# Reshaping a nanobody against a Nonomuraea DUF7660 protein

Target, a DUF7660 domain-containing protein from Nonomuraea (possibly a single domain): MNLYQQADQVVTRQDLARLIAAMAEAAESPESSNWENITLPQFLEALAAWTDGMDGYFRNQGMAEPEQPSWWLIAQMLTAATIYE

Starting nanobody (VHH): QVQLQESGGGLVQPGGSLTLSCAASGYTIRLLTTGWFRQAPGKENEGVAAIYGAAGVTTYADSVKGRFTISRDNAKDTVYLRMNSLKPEDTAIYYCASKKYLSVPGPGFDYWGQGTQVTVSS

Modelled complex:
């Protein structure tokens, strides 16, 4: 299961923890070459930028942003940060 | 391959109600992000409501909040849009659309139904 598909399945805090663990493993794999933000500074910068601008992301999809935080939304933030920018 | 079929459109008087259905095949609806869009003649496509991921996080356009409710029945692989207090401005072709996951790959929704007409007039 790819990380973006797994992120969409996140419901509970424990689901989010499993996703983050999978992301840590993927970051050490040669197959993580699909990640564009592979250093910690790049990843954190992308995470901050996506989190700040998420309303634009949902509006570009034609939809309003979620009104409340959720474990699902945090999962979206984390996986988006791997290639955002 | 994901296929979507809308139903439930029709003619209704102002203040009336309709429920649209979007039946999914080729993939389980629980694993899809599903949204309703509408397009009135001569106007741009407008996102109306969406239900995201296994968590079922919902969003609504401001123009329909409090009047429309999106819901999902995973056992029937069907997403619903319950529309109450309908106005002439809600007249449009309503499209069901989905994508396998929201994050990162590709803009917009990937799979679209054929549309169902909703007409609100006296």
């Amino acid at each position: 299961m790819n990380l973006y598909q797994q992120a969409d399945q996140v419901v509970t805090r424990q689901d989010l923890a499993r996703l983050i663990a999978a992301m840590a493993e993927a970051a050490e794999s040669p197959e993580s070459s699909n990640w564009e933000n592979i250093t910690l500074p790049q990843f954190l910068e992308a995470l901050a930028a996506w989190t700040d601008g998420m309303d634009g992301y949902f509006r570009n999809q034609g939809m309003a942003e979620p009104e409340q935080p959720s474990w699902w939304l945090i999962a979206q933030m984390l996986t988006a940060a791997t290639i955002y920018e | 391959q994901v296929q979507l079929q809308e139903s439930g459109g029709g003619l209704v008087q102002p203040g009336g109600s309709l429920t649209l259905s979007c039946a999914a095949s080729g993939y389980t609806i629980r694993l899809l992000t599903t949204g309703w869009f509408r397009q009135a003649p001569g106007k741009e496509n407008e996102g109306v409501a969406a239900i995201y991921g296994a968590a079922g996080v919902t969003t609504y356009a401001d123009s329909v909040k409090g009047r429309f409710t999106i819901s999902r029945d995973n056992a029937k692989d069907t997403v619903y849009l319950r529309m109450n207090s309908l106005k002439p401005e809600d007249t449009a072709i309503y499209y069901c659309a989905s994508k396998k996951y929201l994050s990162v790959p590709g803009p917009g929704f990937d799979y679209w139904g054929q549309g169902t007409q909703v007409t609100v007039s006296s």

The site combines helical target residues, including Asp8, Gln9, Phe58, Gln61 and Trp72, with a loop running from Gly62 to Glu67. The nanobody meets it mainly through CDR2 and CDR3. All structures and binding outcomes here come from computation, not measurement. Numbering is sequential along each chain, with no antibody scheme. Every change is made in the binder and compared with the current lead, initially the starting nanobody.

## Step 1: Tyr101→Glu + Gly108→Arg

In CDR3, Tyr101 hydrogen-bonds to target Asn2 and packs against Tyr4, Gln5 and Asp8, while the Gly108 backbone bonds to target Gln61. In this variant, the interaction is predicted to be preserved, and the lead stays. Glu101 keeps only target Gln5, Arg108 finds no steady partner, and binder Thr59 loses its bond to target Ala64. These contacts may be individually dispensable.

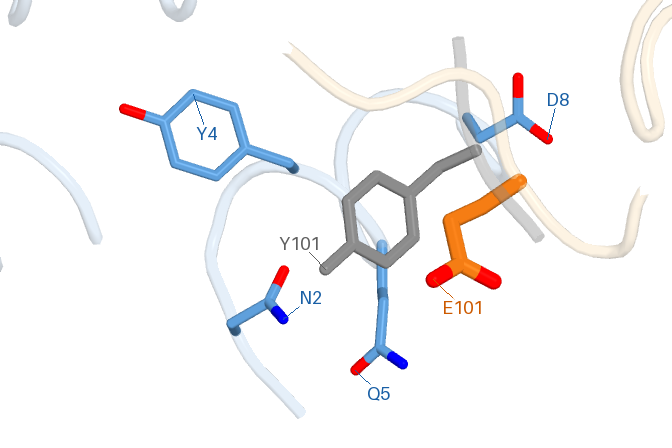
Tyr101→Glu beside target Asn2, Tyr4, Gln5 and Asp8, with the old side chain gray, the new one orange and target residues blue. In every panel, a dashed line is a polar contact in that particular model; a bond that most other predictions lack is treated as absent in the text.

## Step 2: Thr59→His

Thr59 in CDR2 hydrogen-bonds to the backbone of target Ala64 and packs against Ala64 and Pro66. The predicted effect on binding is strongly unfavorable. No reliable binding pose emerges. A bulky imidazole probably cannot fit where the short threonine meets the loop.

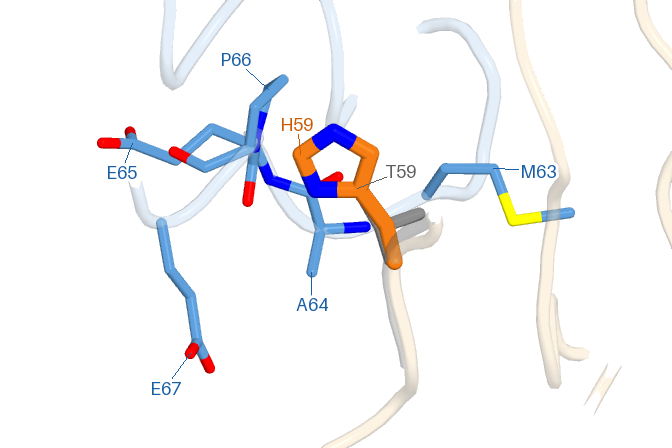
Thr59→His overlaid on the earlier pose, beside target Met63 through Glu67.

## Step 3: Gly53→Met

Gly53 in CDR2 only grazes target Asp8 and Trp72. Owing to this change, the modelled complex weakens. Its pose is uncertain, but the position may lack room for a side chain or need glycine's backbone freedom.

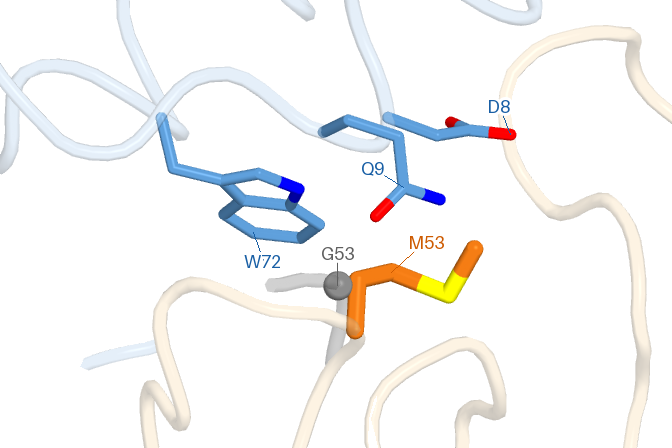
Gly53→Met near target Asp8, Gln9 and Trp72.

## Step 4: Ala54→Gly

Ala54 in CDR2 makes a backbone-to-backbone hydrogen bond with target Asp8 and rests against Gln9. In the glycine variant, the predicted interaction is greatly weakened, with no dependable pose. Losing the methyl group may both remove packing and loosen the backbone that forms the bond.

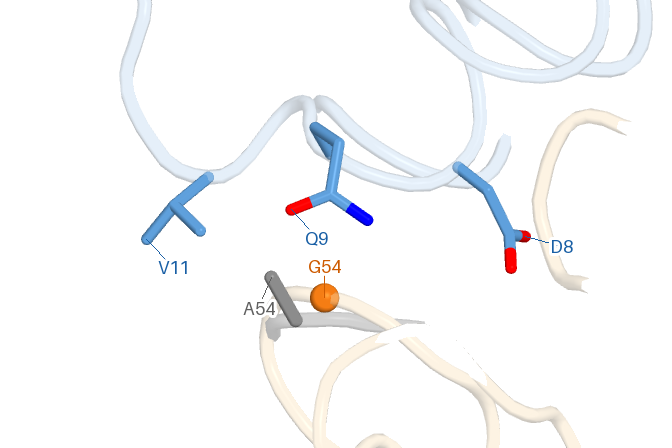
Ala54→Gly overlaid on the earlier pose, with target Asp8, Gln9 and Val11.

## Step 5: Tyr52→Phe

Tyr52 in CDR2 lies against target Phe58 and Trp72. The computed call on binding is favorable, and this variant becomes the current lead. Phe52 keeps both aromatic partners and adds target Met63. Removing the hydroxyl likely suits this nonpolar patch, where burying a polar group without a partner is costly.

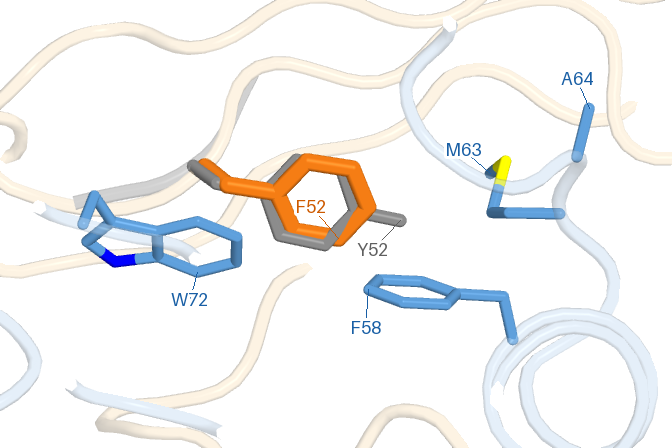
Tyr52→Phe among target Phe58, Met63, Ala64 and Trp72.

## Step 6: Gly35→Phe + Ala54→His

Gly35 in CDR1 brushes target Met63, and Ala54 contacts target Asp8 and Gln9. With both changes, the complex is predicted to weaken sharply. The binder has no convincing placement. Either new ring could crowd the interface, and their effects cannot be separated.

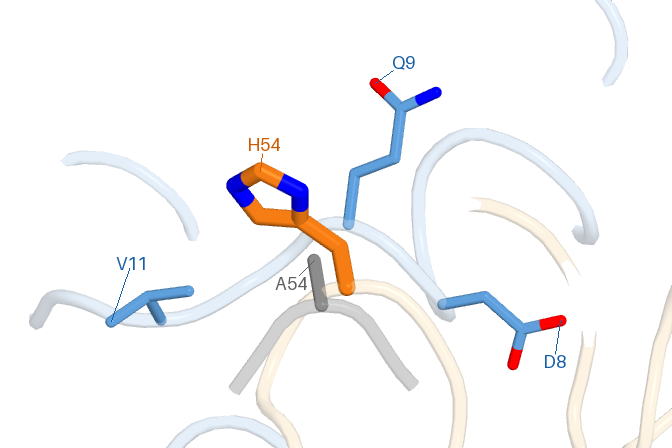
Ala54→His beside target Asp8, Gln9 and Val11.

## Step 7: Gly35→Val

Gly35, at the edge of target Met63, now changes alone. In this variant, the modelled interaction is weakened. Val35 packs against Met63 and binder Lys99 gains a bond to target Gln61, but binder Phe37 loses Met63 and Tyr101 loses target Asp8. The added bulk seems to displace existing packing.

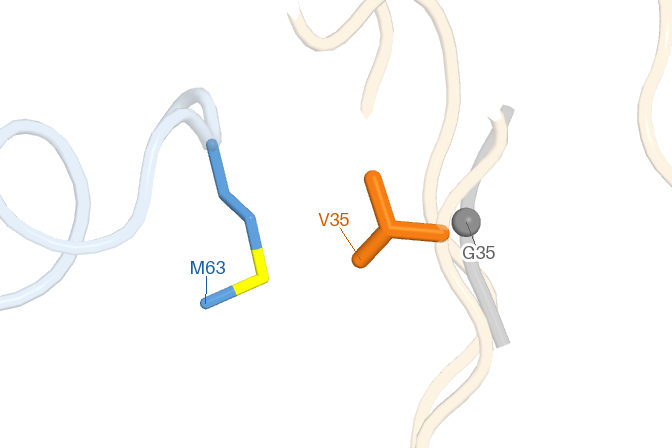
Gly35→Val next to target Met63.

## Step 8: Gly108→Met + Phe109→Tyr

In the current lead's CDR3, Gly108 skims target Gln61, and Phe109 packs against Gln61 and Met63. The binding prediction is strongly unfavorable, and the pose is unresolved. A hydroxyl near the methionine or extra bulk at position 108 could be responsible.

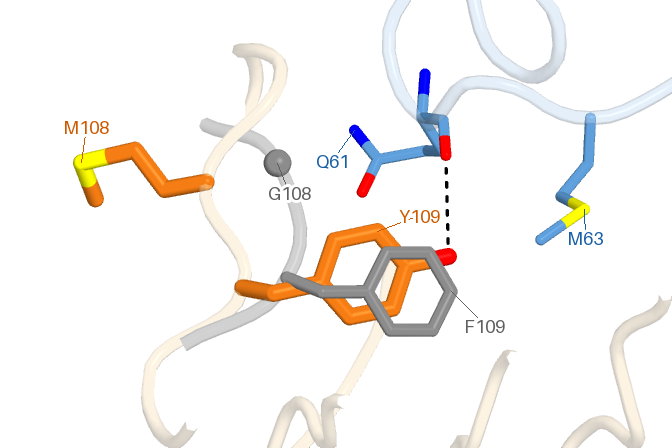
Phe109→Tyr and Gly108→Met with target Gln61 and Met63.

## Step 9: Phe109→Gly

This change removes the ring lying against target Gln61 and Met63. Owing to it, the predicted complex weakens greatly. No trustworthy pose remains, suggesting that the ring is an important anchor, though glycine could also loosen CDR3.

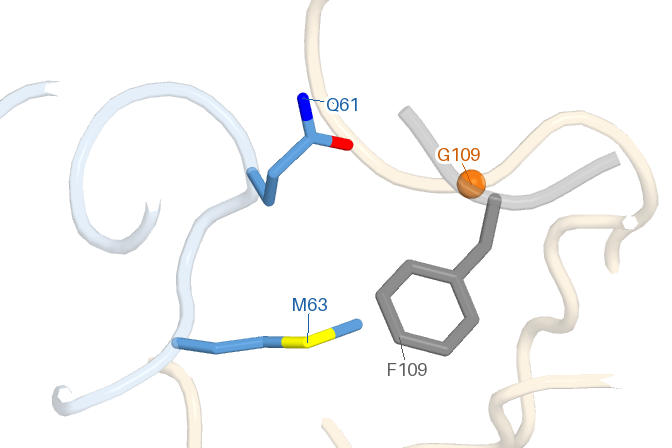
Phe109→Gly beside target Gln61 and Met63.

## Step 10: Tyr101→His + Ser103→Gly

Tyr101 contacts target Asn2, Tyr4, Gln5 and Asp8, while Ser103, also in CDR3, grazes target Tyr57. In this variant, the computed interaction is preserved, so the lead is unchanged. His101 retains only target Asp8, and Gly103 brushes target Tyr4. Again, the tyrosine's broad reach appears to add little.

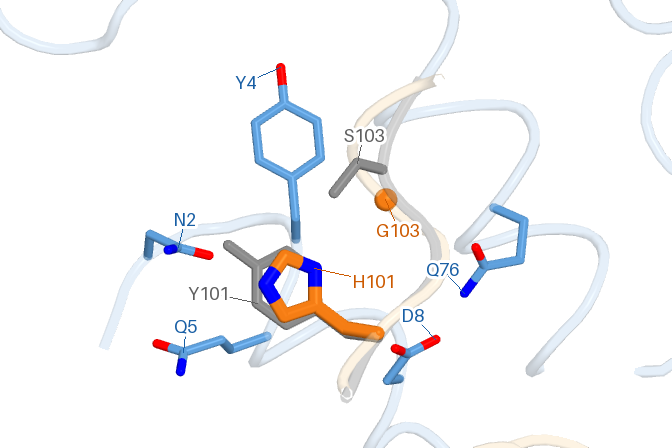
Tyr101→His and Ser103→Gly with target Asn2, Tyr4, Gln5, Asp8 and Gln76.

## Step 11: Gly53→Ser

Gly53, lightly touching target Asp8 and Trp72, receives a small polar side chain. The call on predicted binding is strongly unfavorable, with no reliable pose. Since both serine and methionine fare poorly, the loop may depend on a backbone shape that glycine adopts most easily.

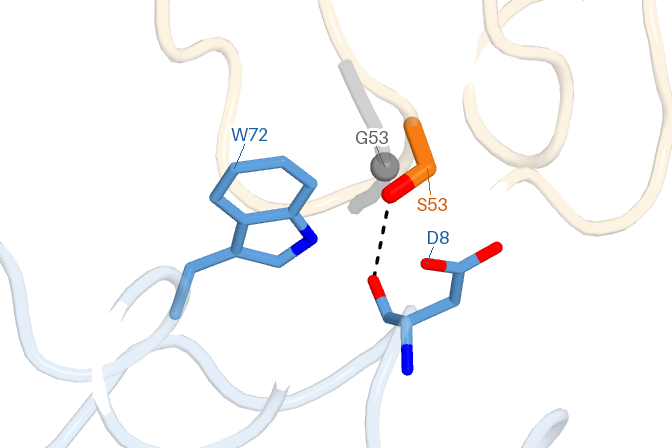
Gly53→Ser near target Asp8 and Trp72.

## Step 12: Ala54→Pro + Leu102→Tyr

Ala54 bonds through its backbone to target Asp8, and Leu102 in CDR3 packs against target Tyr57 and Trp72. With this pair, the modelled complex weakens severely and its geometry is uncertain. Proline restricts the backbone and lacks an amide hydrogen, while tyrosine needs more room than leucine. Either could be the problem.

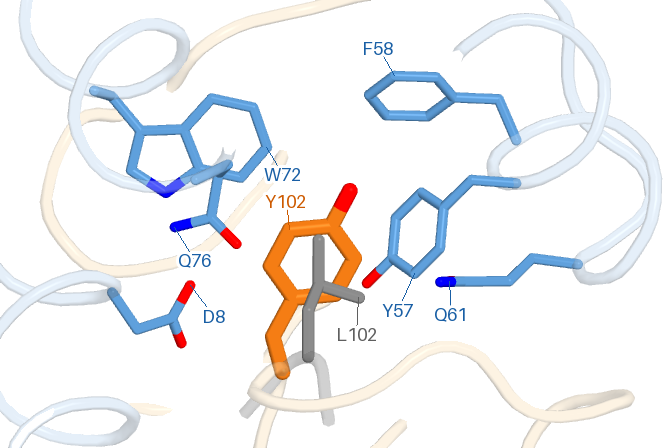
Leu102→Tyr among target Asp8, Tyr57, Phe58, Gln61, Trp72 and Gln76.

## Step 13: Ser103→Lys

Ser103 makes only glancing contact with target Tyr57. In the lysine variant, the interaction is predicted to be much weaker. The Lys103 backbone gains a hydrogen bond to target Tyr57, while binder Tyr101 loses its bond to target Asn2. That exchange does not explain so large a drop.

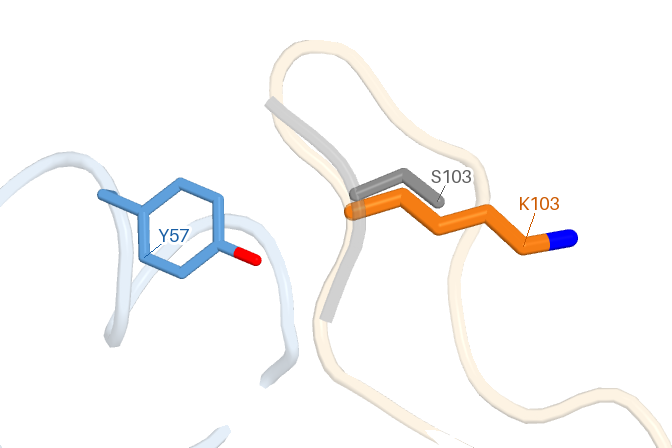
Ser103→Lys beside target Tyr57.

## Step 14: Ser103→Asp + Phe109→Leu

Ser103 skims target Tyr57, and Phe109 spans target Gln61 and Met63. The computed effect on binding is strongly unfavorable. Asp103 still hardly reaches Tyr57, and Leu109 keeps Met63 but loses Gln61. The missing ring, the new charge or both may be responsible.

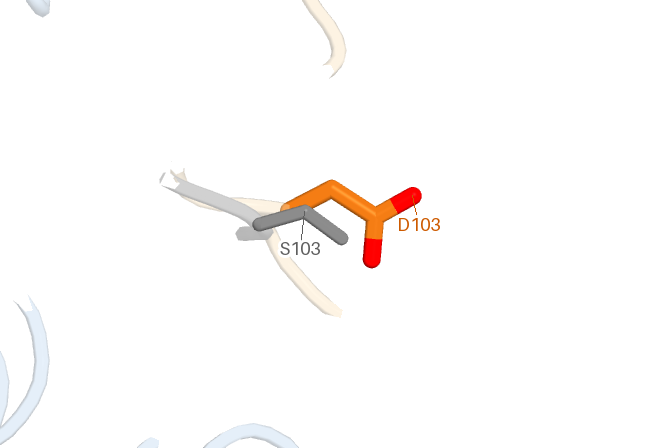
Ser103→Asp, with no target residue close enough to draw.

## Step 15: Ala54→Lys + Leu102→Ser

Ala54 contacts target Asp8 and Gln9, and Leu102 lies against target Tyr57 and Trp72. Owing to these changes, the predicted complex strengthens, and the pair joins Phe52 in the current lead.

Lys54 keeps the backbone bond to Asp8 and packs against both Gln9 and Val11 of the target. Ser102 trades leucine's packing for a backbone bond to Asp8. Binder Lys99 gains a bond to target Gln61, and Tyr101 reaches Gln9 but releases Asn2. Binder Leu31 and Ala55 lose target Gln9 and Trp72, respectively. Lysine's long aliphatic stem may add packing while the smaller serine lets CDR3 resettle, but neither change can be credited alone.

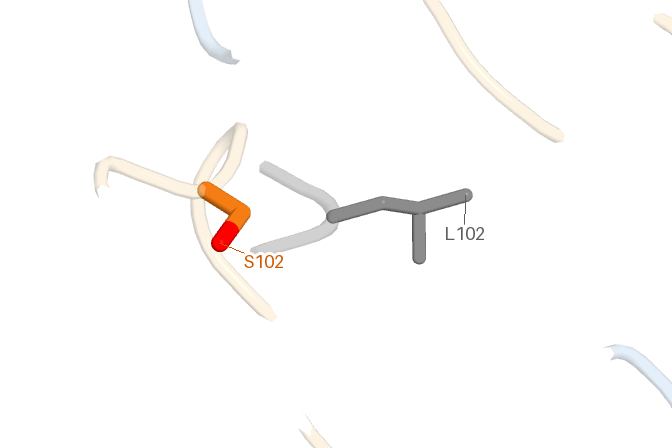
Leu102→Ser with the earlier binder overlaid on the variant's pose, and no target residue close enough to draw.

## Step 16: Ala55→Phe + Gly108→Thr

Ala55 in CDR2 rests on target Val11, and Gly108 brushes target Asn60 and Gln61. In this variant, the modelled interaction is greatly weakened, without a dependable pose. Both changes enlarge small residues, so crowding at either is plausible.

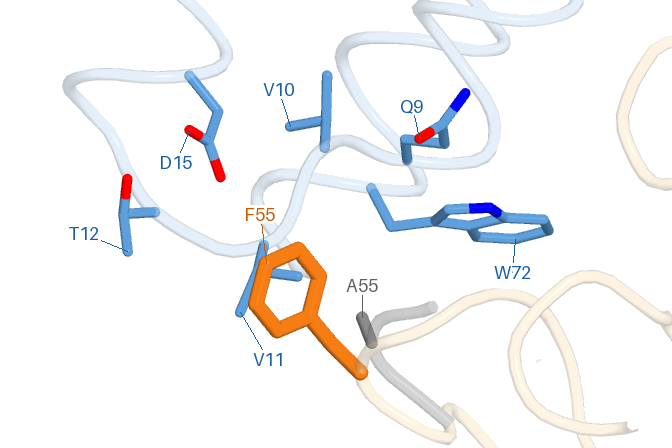
Ala55→Phe overlaid on the earlier pose, near target Gln9, Val10, Val11, Thr12, Asp15 and Trp72.

## Step 17: Val104→Pro

Val104 in CDR3 just reaches target Tyr4. The predicted call on binding is neutral, and the lead stands. Pro104 is similarly peripheral. Binder Tyr101 gains target Gln5 while Ser102 loses its bond to target Asp8, shifts that may roughly cancel.

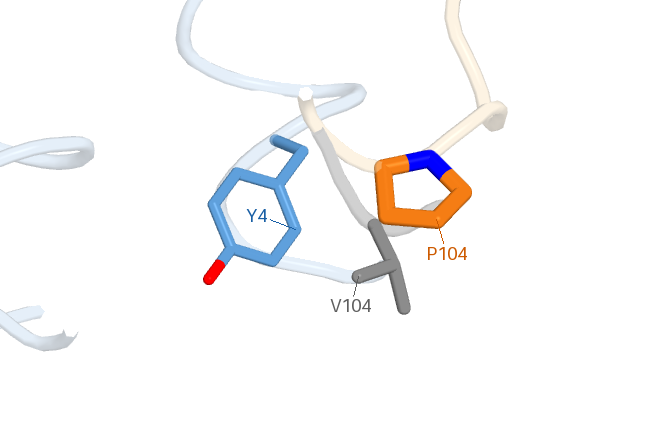
Val104→Pro near target Tyr4.

## Step 18: Tyr101→Leu + Val104→Pro

Tyr101 now packs against target Asp8 and Gln9, and Val104 grazes target Tyr4. With both replaced, the computed complex weakens. Leu101 keeps only Asp8, and Pro104 packs against Tyr4. Binder Lys99 and Ser102 lose their bonds to target Gln61 and Asp8. Proline alone is tolerated, so the cost may come from these accumulated losses.

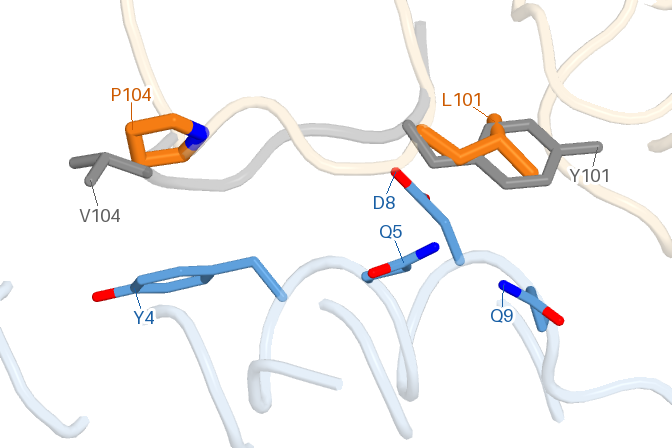
Tyr101→Leu and Val104→Pro with target Tyr4, Gln5, Asp8 and Gln9.

## Step 19: Thr28→Pro + Tyr101→Leu

Thr28 in CDR1 has no steady target partner, while Tyr101 contacts target Asp8 and Gln9. In this variant, the interaction is predicted to be preserved, and the lead stays. Pro28 makes no lasting contact, and Leu101 keeps Asp8. Leucine seems acceptable here, suggesting that the drop in step 18 arises from its pairing with Pro104.

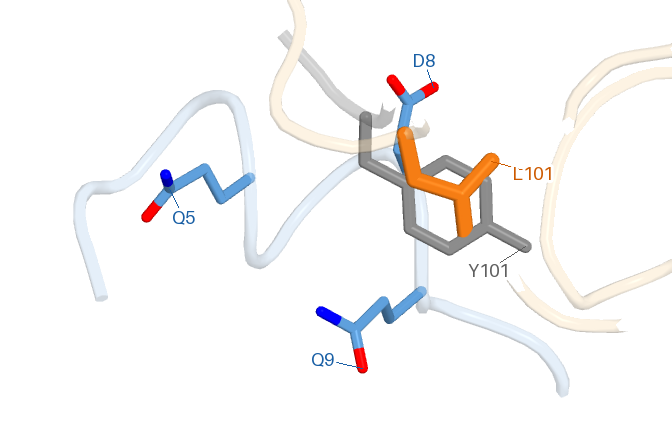
Tyr101→Leu beside target Gln5, Asp8 and Gln9.

## The resulting design

The best design overall comes from step 15 and carries Tyr52→Phe + Ala54→Lys + Leu102→Ser. It is predicted to bind far better than the starting nanobody, with moderate confidence in the modelled interface.

Final sequence: QVQLQESGGGLVQPGGSLTLSCAASGYTIRLLTTGWFRQAPGKENEGVAAIFGKAGVTTYADSVKGRFTISRDNAKDTVYLRMNSLKPEDTAIYYCASKKYSSVPGPGFDYWGQGTQVTVSS

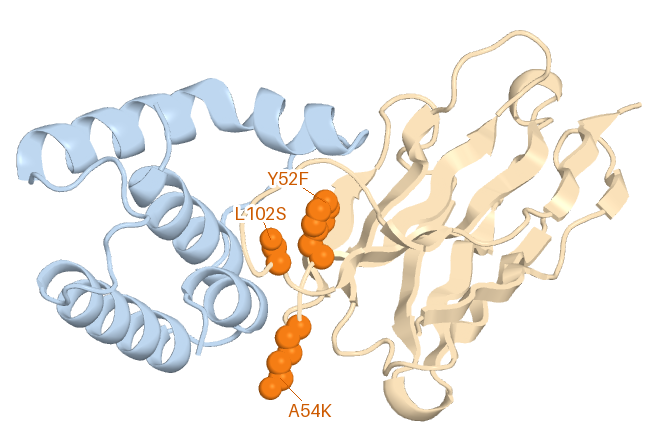
The whole final complex, with the target pale blue, the binder pale orange and side chains that differ from the start as orange spheres.

## What this target wants from a binder

The predictions favor nonpolar packing around target Phe58, Met63 and Trp72. Binder Phe52 reaches all three and does better than tyrosine. Binder Phe109 covers target Gln61 and Met63, and every variant replacing it fares much worse. Binder Phe37 and Ala50 complete the packing on Met63.

Along the target loop, the models favor compact Thr59 bonding to the Ala64 backbone, accompanied by binder Val57 on target Pro66 and a salt bridge from binder Lys65 to target Glu67. Around target Asp8, they favor binder Lys54 together with small Ser102, both bonding through their backbones, with the lysine extending across target Gln9 and Val11. Binder Lys99 adds a hydrogen bond to target Gln61.

The predictions argue for keeping glycine at binder positions 35 and 53, and against glycine at 54, histidine at 59 and lysine at 103. Bulk at 55 and charge at 103 in general are suspect but less well established. Binder positions 101 and 104 are more forgiving, although leucine and proline there should not be combined.